# Shaping a minibinder for phosphoglycolate phosphatase

A lone phenylalanine is the only aromatic residue in this site on phosphoglycolate phosphatase from Dongia. Around it lies a mostly helical surface of valines, alanines and charged side chains, which faces a 63-residue minibinder.

Target sequence: MARRQYLVFDLDGTLIDSAPDIADAVNVLLGELGRAPLELAAVKRMIGDGAPVLLERALAAAGIQEAAAGFMPRFKVFYEAASTRRTVLYPKVRESLEGFRREGRRLALCTNKPKAATELVLRHFGLVELFAAIIGGDSLPQRKPAREPLLAAIAAAGGDDAAPECALMIGDSYTDLATARAAAIEAVIIPSGYGRPADAAEQGAYHEVARFADLPPLIERLDRT

Starting binder sequence: MRIFVRREAMEGGSADAFYRAEREGNVIFSDDEDDEVDPGEWLELTLEEVWRFMDEFLEARRR

A model of the two together, with the target as the first chain:
Amino acid sequence: MARRQYLVFDLDGTLIDSAPDIADAVNVLLGELGRAPLELAAVKRMIGDGAPVLLERALAAAGIQEAAAGFMPRFKVFYEAASTRRTVLYPKVRESLEGFRREGRRLALCTNKPKAATELVLRHFGLVELFAAIIGGDSLPQRKPAREPLLAAIAAAGGDDAAPECALMIGDSYTDLATARAAAIEAVIIPSGYGRPADAAEQGAYHEVARFADLPPLIERLDRT
Amino acid sequence: MRIFVRREAMEGGSADAFYRAEREGNVIFSDDEDDEVDPGEWLELTLEEVWRFMDEFLEARRR
């Protein structure tokens, strides 16, 4: 078994708790449309599949029949502008990422969040230098759960010739698990309030840890097997 | 990201004025750090100023 040299992370719900800021952007748009704000818990269930799908879900929940595409340009600017107001790292994220780097591992992001918003968040937390590669939701024609964003993240981090066993996809949702499966890459899921893994019978085996802080010892075990 | 609003649209300086300006096409959101606008016509806003308008707008609707 090869060392897990390439660690690829989702962002929203995995590294950062961004739902309050995303909910504010949604609720500004809904307020402009004369609708009551959605609760944070409802918005959390909408995150993970990219900003267009998030907006589509929010409009549907607000009873708005018009297509999301017409609102996307306006929504995108609020979504990006609000991306660092109340967003925080989950406990032990910074320390764990720094530890992986000290161990010589290569870190990458694979997120459906637009790349500009992703970079703004990483700069806000001083994390840009830890990542060898960033693939955002608009970096390629394909998004998660398609395999191409994950494979591109690995290649950009220097792993284009690496065996699949040398990489891990780390995320919080079904979208991340499906992406890993499509790429034939091992997955680790860290449950959050945003998403849930789909029916396990559909996905086969994956690793689960309760908190980000449990990830380093899991990876050490995986390296031995 | 740089954010510009037409100066005349912001008379009164309220969150409602900002969001009205935005709906009427009088706000520019630009990813180009080299964008140039006429400072006599356009006011550049910081993200913190936009966040303040967002807070005011959302607070008014929580009633």

Every structure and binding effect here comes from a model's predictions, and none is measured. Each variant mutates the binder and is compared with the baseline, the best design up to that point.

## The first helix

What does phenylalanine in place of Tyr19, in the binder's first helix, do?

Prediction: A large gain in predicted affinity makes this the baseline. The ring still rests on the target's Val28 and Glu32 and now reaches Phe78, while binder Arg23 gains a salt bridge to Glu32. Shedding the hydroxyl probably suits this largely nonpolar patch.

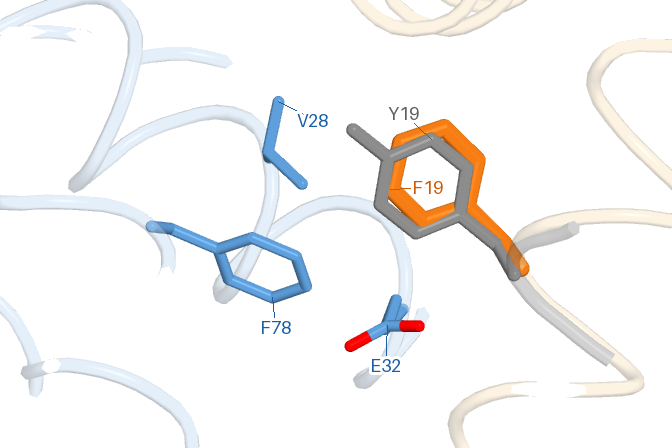
Phenylalanine (orange) in place of Tyr19 (gray), with target Val28, Glu32 and Phe78 in blue. These views use one predicted model apiece and draw its polar contacts as dashes; the description keeps to bonds found in a majority of the models.

How does proline in place of Glu22, a turn further along, fare?

Prediction: Predicted binding is much weaker. Glutamate forms a salt bridge with target Arg74 and touches Phe78, despite the nearby negative charge of Glu32. Proline keeps only packing against Arg74, and binder Arg23 loses its bridge. Proline may also distort the helix.

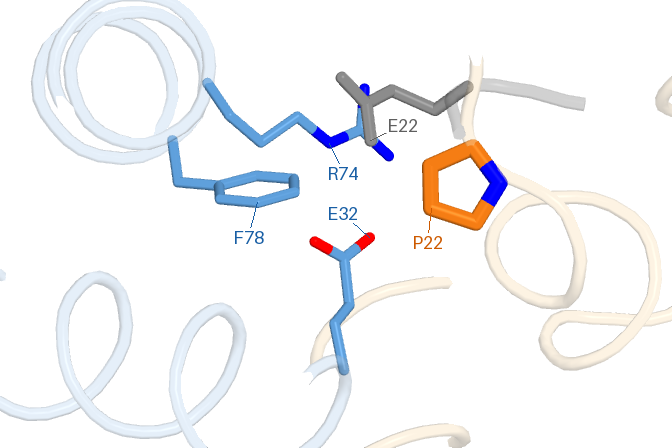
Proline in place of Glu22, beside target Glu32, Arg74 and Phe78.

## The second helix and the neighboring strand

What follows from histidine in place of Phe57 and glutamate in place of Arg61, both in the second helix?

Prediction: Predicted affinity falls. His57 keeps the old ring's contacts with target Val28, Gly31 and Glu32 and adds hydrogen bonds to the target backbone, while position 61 still touches Gly31. However, the binder shifts and its Phe19 leaves Val28. Neither mutation can be blamed alone.

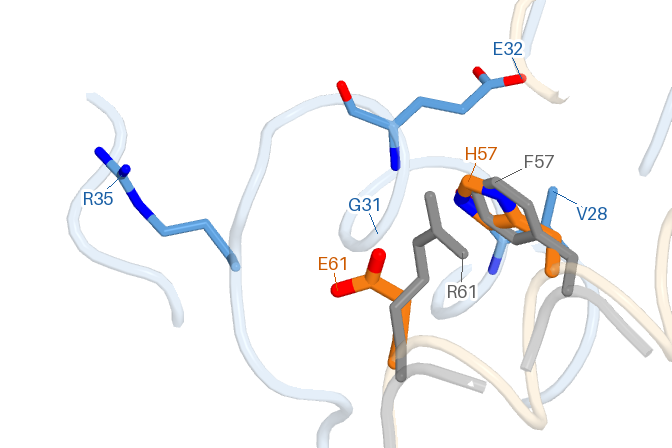
Histidine in place of Phe57 and glutamate in place of Arg61, with target Val28, Gly31, Glu32 and Arg35.

What about glutamine in place of Glu22, histidine in place of loop residue Asp31, lysine in place of Leu58 and proline in place of Arg61?

Prediction: The set brings a predicted loss. His31 hydrogen-bonds to target Glu80 and Lys58 pairs with Asp24, but the lysine also approaches the positive Arg85 and Arg86. Gln22 gives up the bridge to target Arg74, and proline may strain the second helix. These costs plausibly outweigh the new bonds.

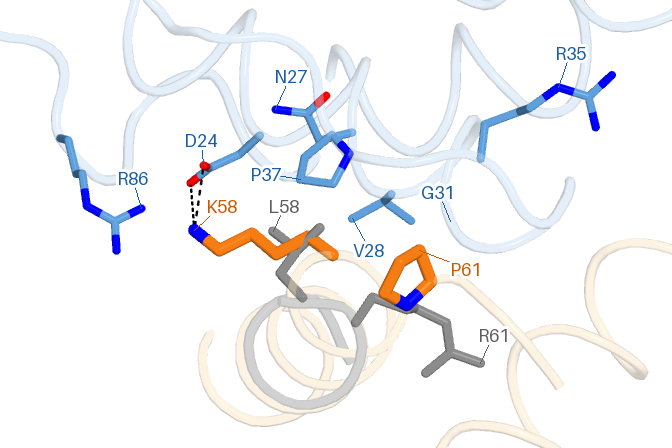
Lysine in place of Leu58 and proline in place of Arg61, near target Asp24, Val28, Arg35 and Arg86.

How does the second helix respond to alanine in place of Trp51?

Prediction: Predicted affinity rises, and the variant becomes the baseline. Tryptophan hydrogen-bonds to the backbone of target Ala81 and leans on Arg85, whereas alanine simply packs against both. The binder resettles with its Met1 and Ile3 on target Val77, so the benefit may come from the new seating.

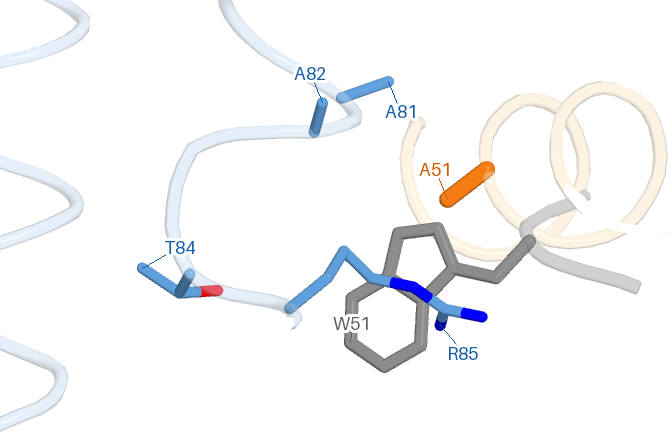
Alanine in place of Trp51, with target Ala81, Ala82, Thr84 and Arg85.

What comes of alanine in place of Phe29, on the second strand, with tyrosine in place of Asp55, on the second helix?

Prediction: Predicted binding is stronger, and both mutations join the baseline. Phe29 lies against target Arg74 and Val77, while alanine only grazes Val77. Tyr55 packs against target Asp24 and Arg85, giving up a salt bridge to the arginine but removing a like charge beside the aspartate. Either reduced crowding or reduced repulsion could contribute.

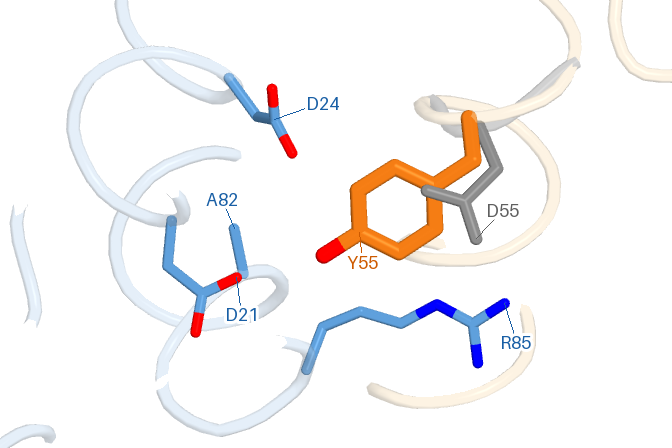
Tyrosine in place of Asp55, with target Asp21, Asp24, Ala82 and Arg85.

## Around target Arg74

What happens with aspartate in place of Glu22, glycine in place of Arg23, serine in place of Ala51 and phenylalanine in place of Tyr55?

Prediction: Together they give a predicted loss. The shorter Asp22 still bridges to target Arg74 but misses Phe78, and Gly23 cannot pair with target Glu32. Phe55 loses target Asp24. A new hydrogen bond from Ser51 to the backbone of target Ala81 apparently does not compensate.

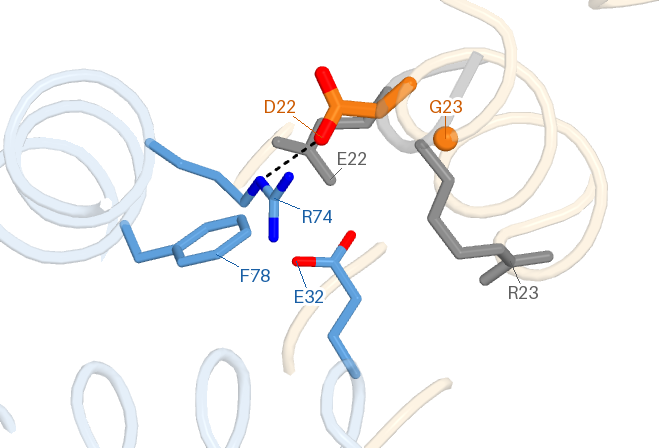
Aspartate in place of Glu22 and glycine in place of Arg23, with target Glu32, Arg74 and Phe78.

How do isoleucine in place of Glu22 and methionine in place of Arg61 compare with the baseline?

Prediction: Predicted affinity is about the same, so the baseline stays. Ile22 keeps the packing on target Arg74 and Phe78, shedding both the salt bridge and the like charge near Glu32, effects that may offset each other. Met61 trades a hydrogen bond to the backbone of target Arg35 for contact with Pro37.

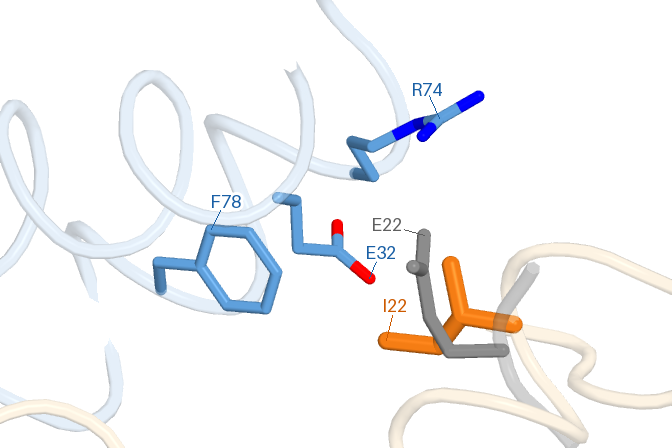
Isoleucine in place of Glu22, with target Glu32, Arg74 and Phe78.

And tyrosine in place of Glu22, aspartate in place of Glu36, isoleucine in place of Val50 and aspartate in place of Tyr55?

Prediction: Predicted binding hardly changes, and none is kept. Tyr22 lies against target Arg74 and Val77 without a salt bridge, and Ile50, in the second helix, also reaches Val77. Asp55 restores both its attraction to target Arg85 and its repulsion from Asp24. Loop position 36 makes no lasting contact either way.

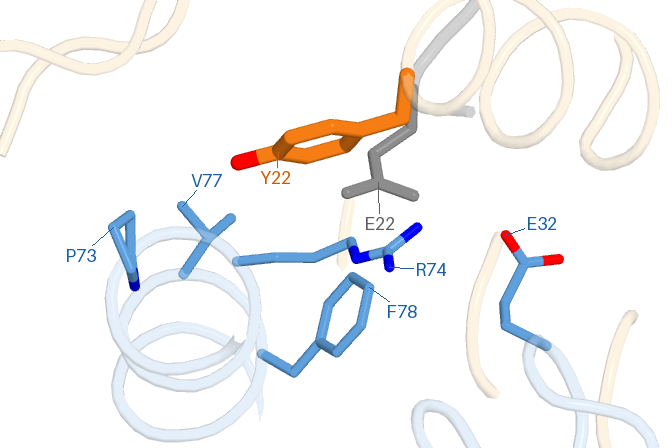
Tyrosine in place of Glu22, near target Glu32, Arg74, Val77 and Phe78.

## Along the second helix and beside target Val77

What is the effect of asparagine in place of Ser14, aspartate in place of Glu48, tryptophan in place of Ala51 and leucine in place of Phe57?

Prediction: A predicted gain carries all four into the baseline. Asp48 gains a salt bridge to target Arg85, and Trp51 spreads across target Asp24, Ala81, Ala82 and Arg85. Leu57 keeps only target Val28, while loop position 14 stays off the interface. Binder Arg61 adds a hydrogen bond to the backbone of target Asn27. Tryptophan packs more broadly than it did earlier, suggesting that its value depends on its neighbors.

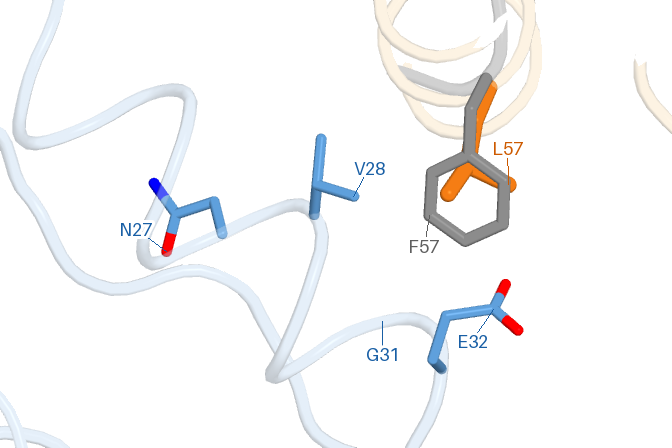
Leucine in place of Phe57, with target Asn27, Val28, Gly31 and Glu32.

What does phenylalanine in place of Ala29 do on the second strand?

Prediction: Predicted affinity falls sharply. Alanine just brushes target Val77, and with the ring restored the model cannot place the binder reliably. Crowding is possible, but there are no dependable contacts to confirm it, and earlier baselines do accommodate this ring.

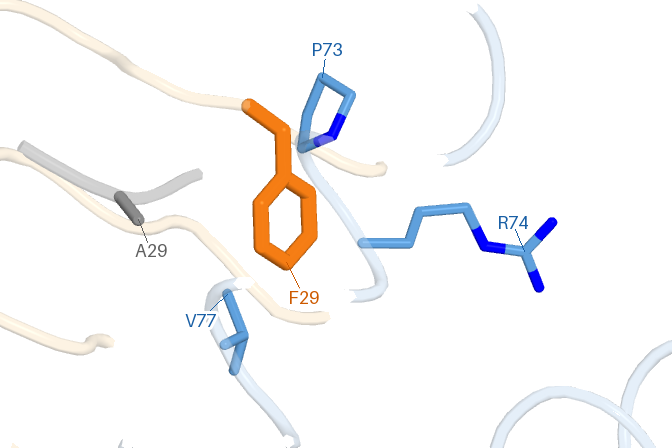
Phenylalanine in place of Ala29, overlaid on the baseline's pose, with target Pro73, Arg74 and Val77.

How does methionine in place of Arg61 fare by itself?

Prediction: The predicted loss is large. Arginine hydrogen-bonds to the target backbone at Asn27 and Arg35, whereas methionine retains only the packing on Gly31. The binder shifts, pulling its Phe19 off target Val28. Methionine's earlier tolerance alongside Ile22 may reflect that partner, or a baseline with no Asn27 bond to lose.

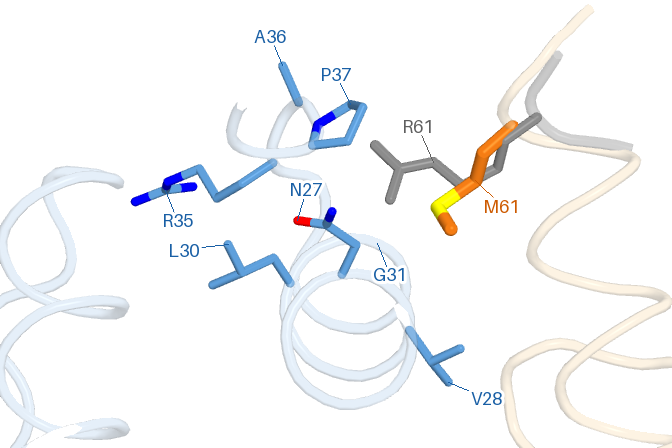
Methionine in place of Arg61, near target Asn27, Gly31, Arg35 and Pro37.

What about tryptophan in place of Arg61?

Prediction: Predicted binding is far weaker. No trustworthy arrangement of the complex emerges, so the new contacts are unknown. A rigid ring presumably cannot reproduce arginine's two-way hold on the target backbone.

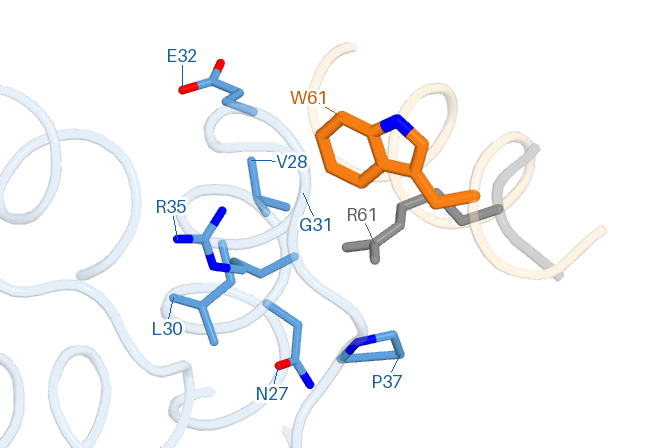
Tryptophan in place of Arg61, near target Asn27, Gly31, Glu32 and Arg35.

## The first strand and first helix

What does glutamine in place of Glu22 do alone?

Prediction: Predicted affinity drops steeply. Though similar in size, glutamine loses target Arg74 and Phe78 and only skims Ala67, while binder Leu57 leaves target Val28. The charge may help position this baseline, although the earlier isoleucine and tyrosine combinations manage without it.

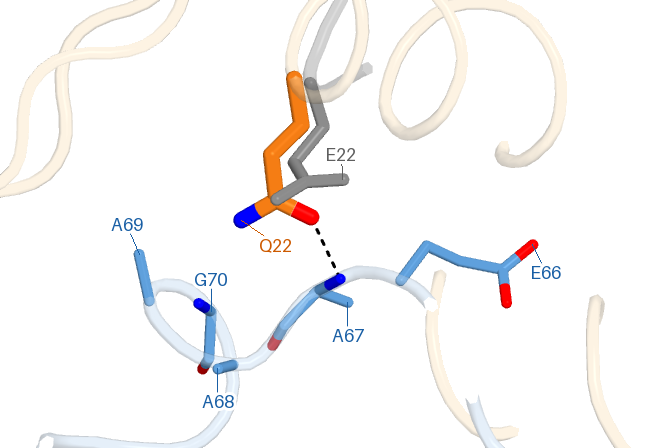
Glutamine in place of Glu22, with the baseline binder overlaid on the new pose near target Glu66 to Gly70.

How does the first strand take tryptophan in place of Ile3?

Prediction: A large predicted loss follows. Isoleucine sits against target Val77, but with tryptophan the model finds no convincing placement for the binder. The ring may be too bulky here.

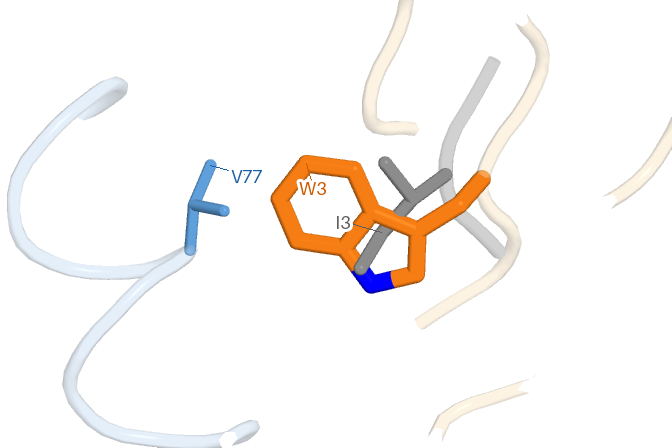
Tryptophan in place of Ile3, beside target Val77.

What happens with lysine in place of Arg20, in the first helix?

Prediction: Predicted affinity holds roughly level, and the baseline keeps arginine. Neither side chain makes a stable contact with the target, and both are positive, which probably explains the indifference.

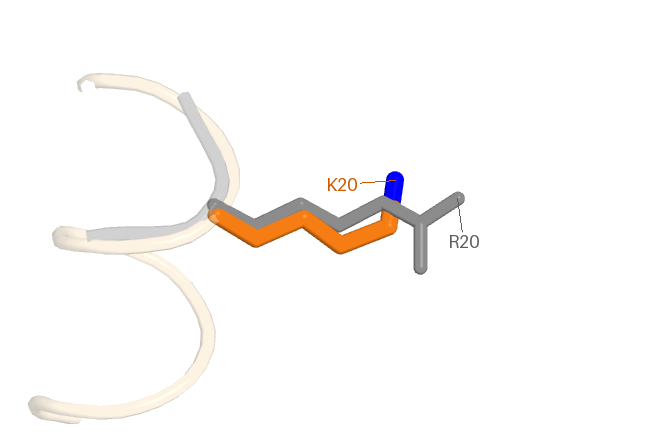
Lysine in place of Arg20, with no target residue near enough to draw.

## Across both helices

What results from leucine in place of Glu22, glutamine in place of Arg23, proline in place of Leu47 and phenylalanine in place of Leu57?

Prediction: Predicted binding is weaker. The first helix loses its salt bridges to target Arg74 and Glu32. In the second, Pro47 gives up most of leucine's packing on target Glu80, Ala81 and Leu120. Phe57 regains target Gly31 and Glu32, but binder Arg61 loses its bond to Asn27. Any of these changes could contribute.

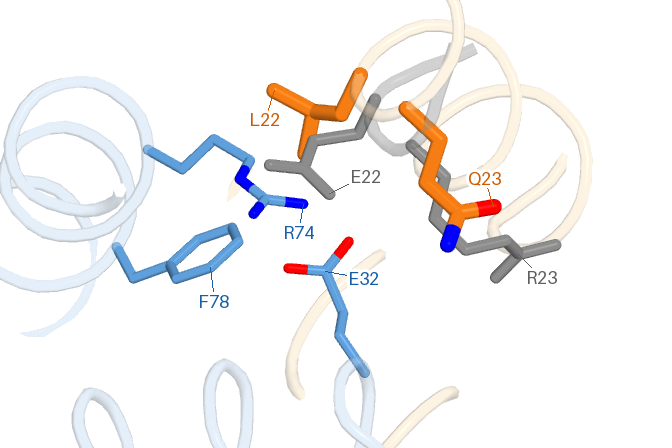
Leucine in place of Glu22 and glutamine in place of Arg23, with target Glu32, Arg74 and Phe78.

How does glutamate in place of Trp51 fare?

Prediction: Predicted affinity falls a long way. Glutamate touches target Arg85 without forming a salt bridge and abandons Asp24, Ala81 and Ala82. Binder Asp48 also loses its bridge to Arg85. Since alanine serves well here in an earlier baseline, negative charge near target Asp24 may matter more than lost bulk.

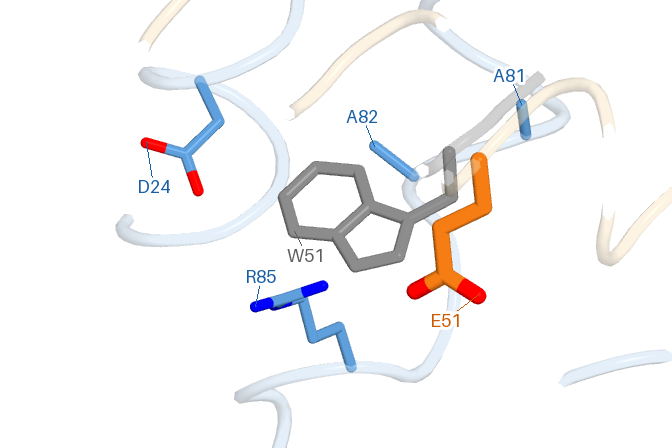
Glutamate in place of Trp51, with target Asp24, Ala81, Ala82 and Arg85.

## The whole interface

The best design overall is the variant that brings in Asn14, Asp48 and Leu57 and restores Trp51, while inheriting Phe19, Ala29 and Tyr55. Its predicted binding is far stronger than that of the starting design, and its interface is modelled with confidence.

Final binder sequence: MRIFVRREAMEGGNADAFFRAEREGNVIASDDEDDEVDPGEWLELTLDEVWRFMYELLEARRR

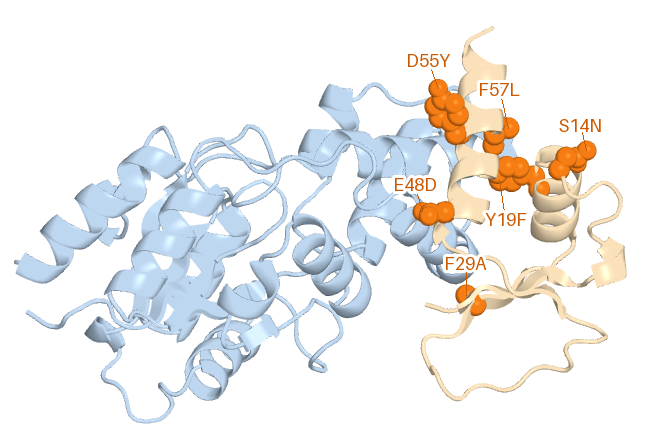
The final complex, with the target pale blue, the binder pale orange and side chains that differ from the start as orange spheres.

The predictions favor a nonpolar center. Binder Phe19 and Met54 cover target Val28 and Phe78, with Leu57 and Leu58 also on Val28. Binder Met1 and Ile3 meet target Val77, while Leu47, Val50 and Trp51 surround target Ala81. Position 19 does better without a hydroxyl, and position 51 can take alanine or tryptophan, depending on its surroundings.

At the rim, the predictions favor arginine at 61 to hydrogen-bond with the target backbone and glutamate at 22 to pair with target Arg74 while reaching Phe78. Binder Arg23 and Asp48 add bridges to target Glu32 and Arg85, though neither is tested alone. In the final setting, the changes to avoid are large rings at 3 and 29, methionine or tryptophan at 61, glutamine at 22 and an acid at 51. Every variant that puts proline into a contacting helix also shows a predicted loss.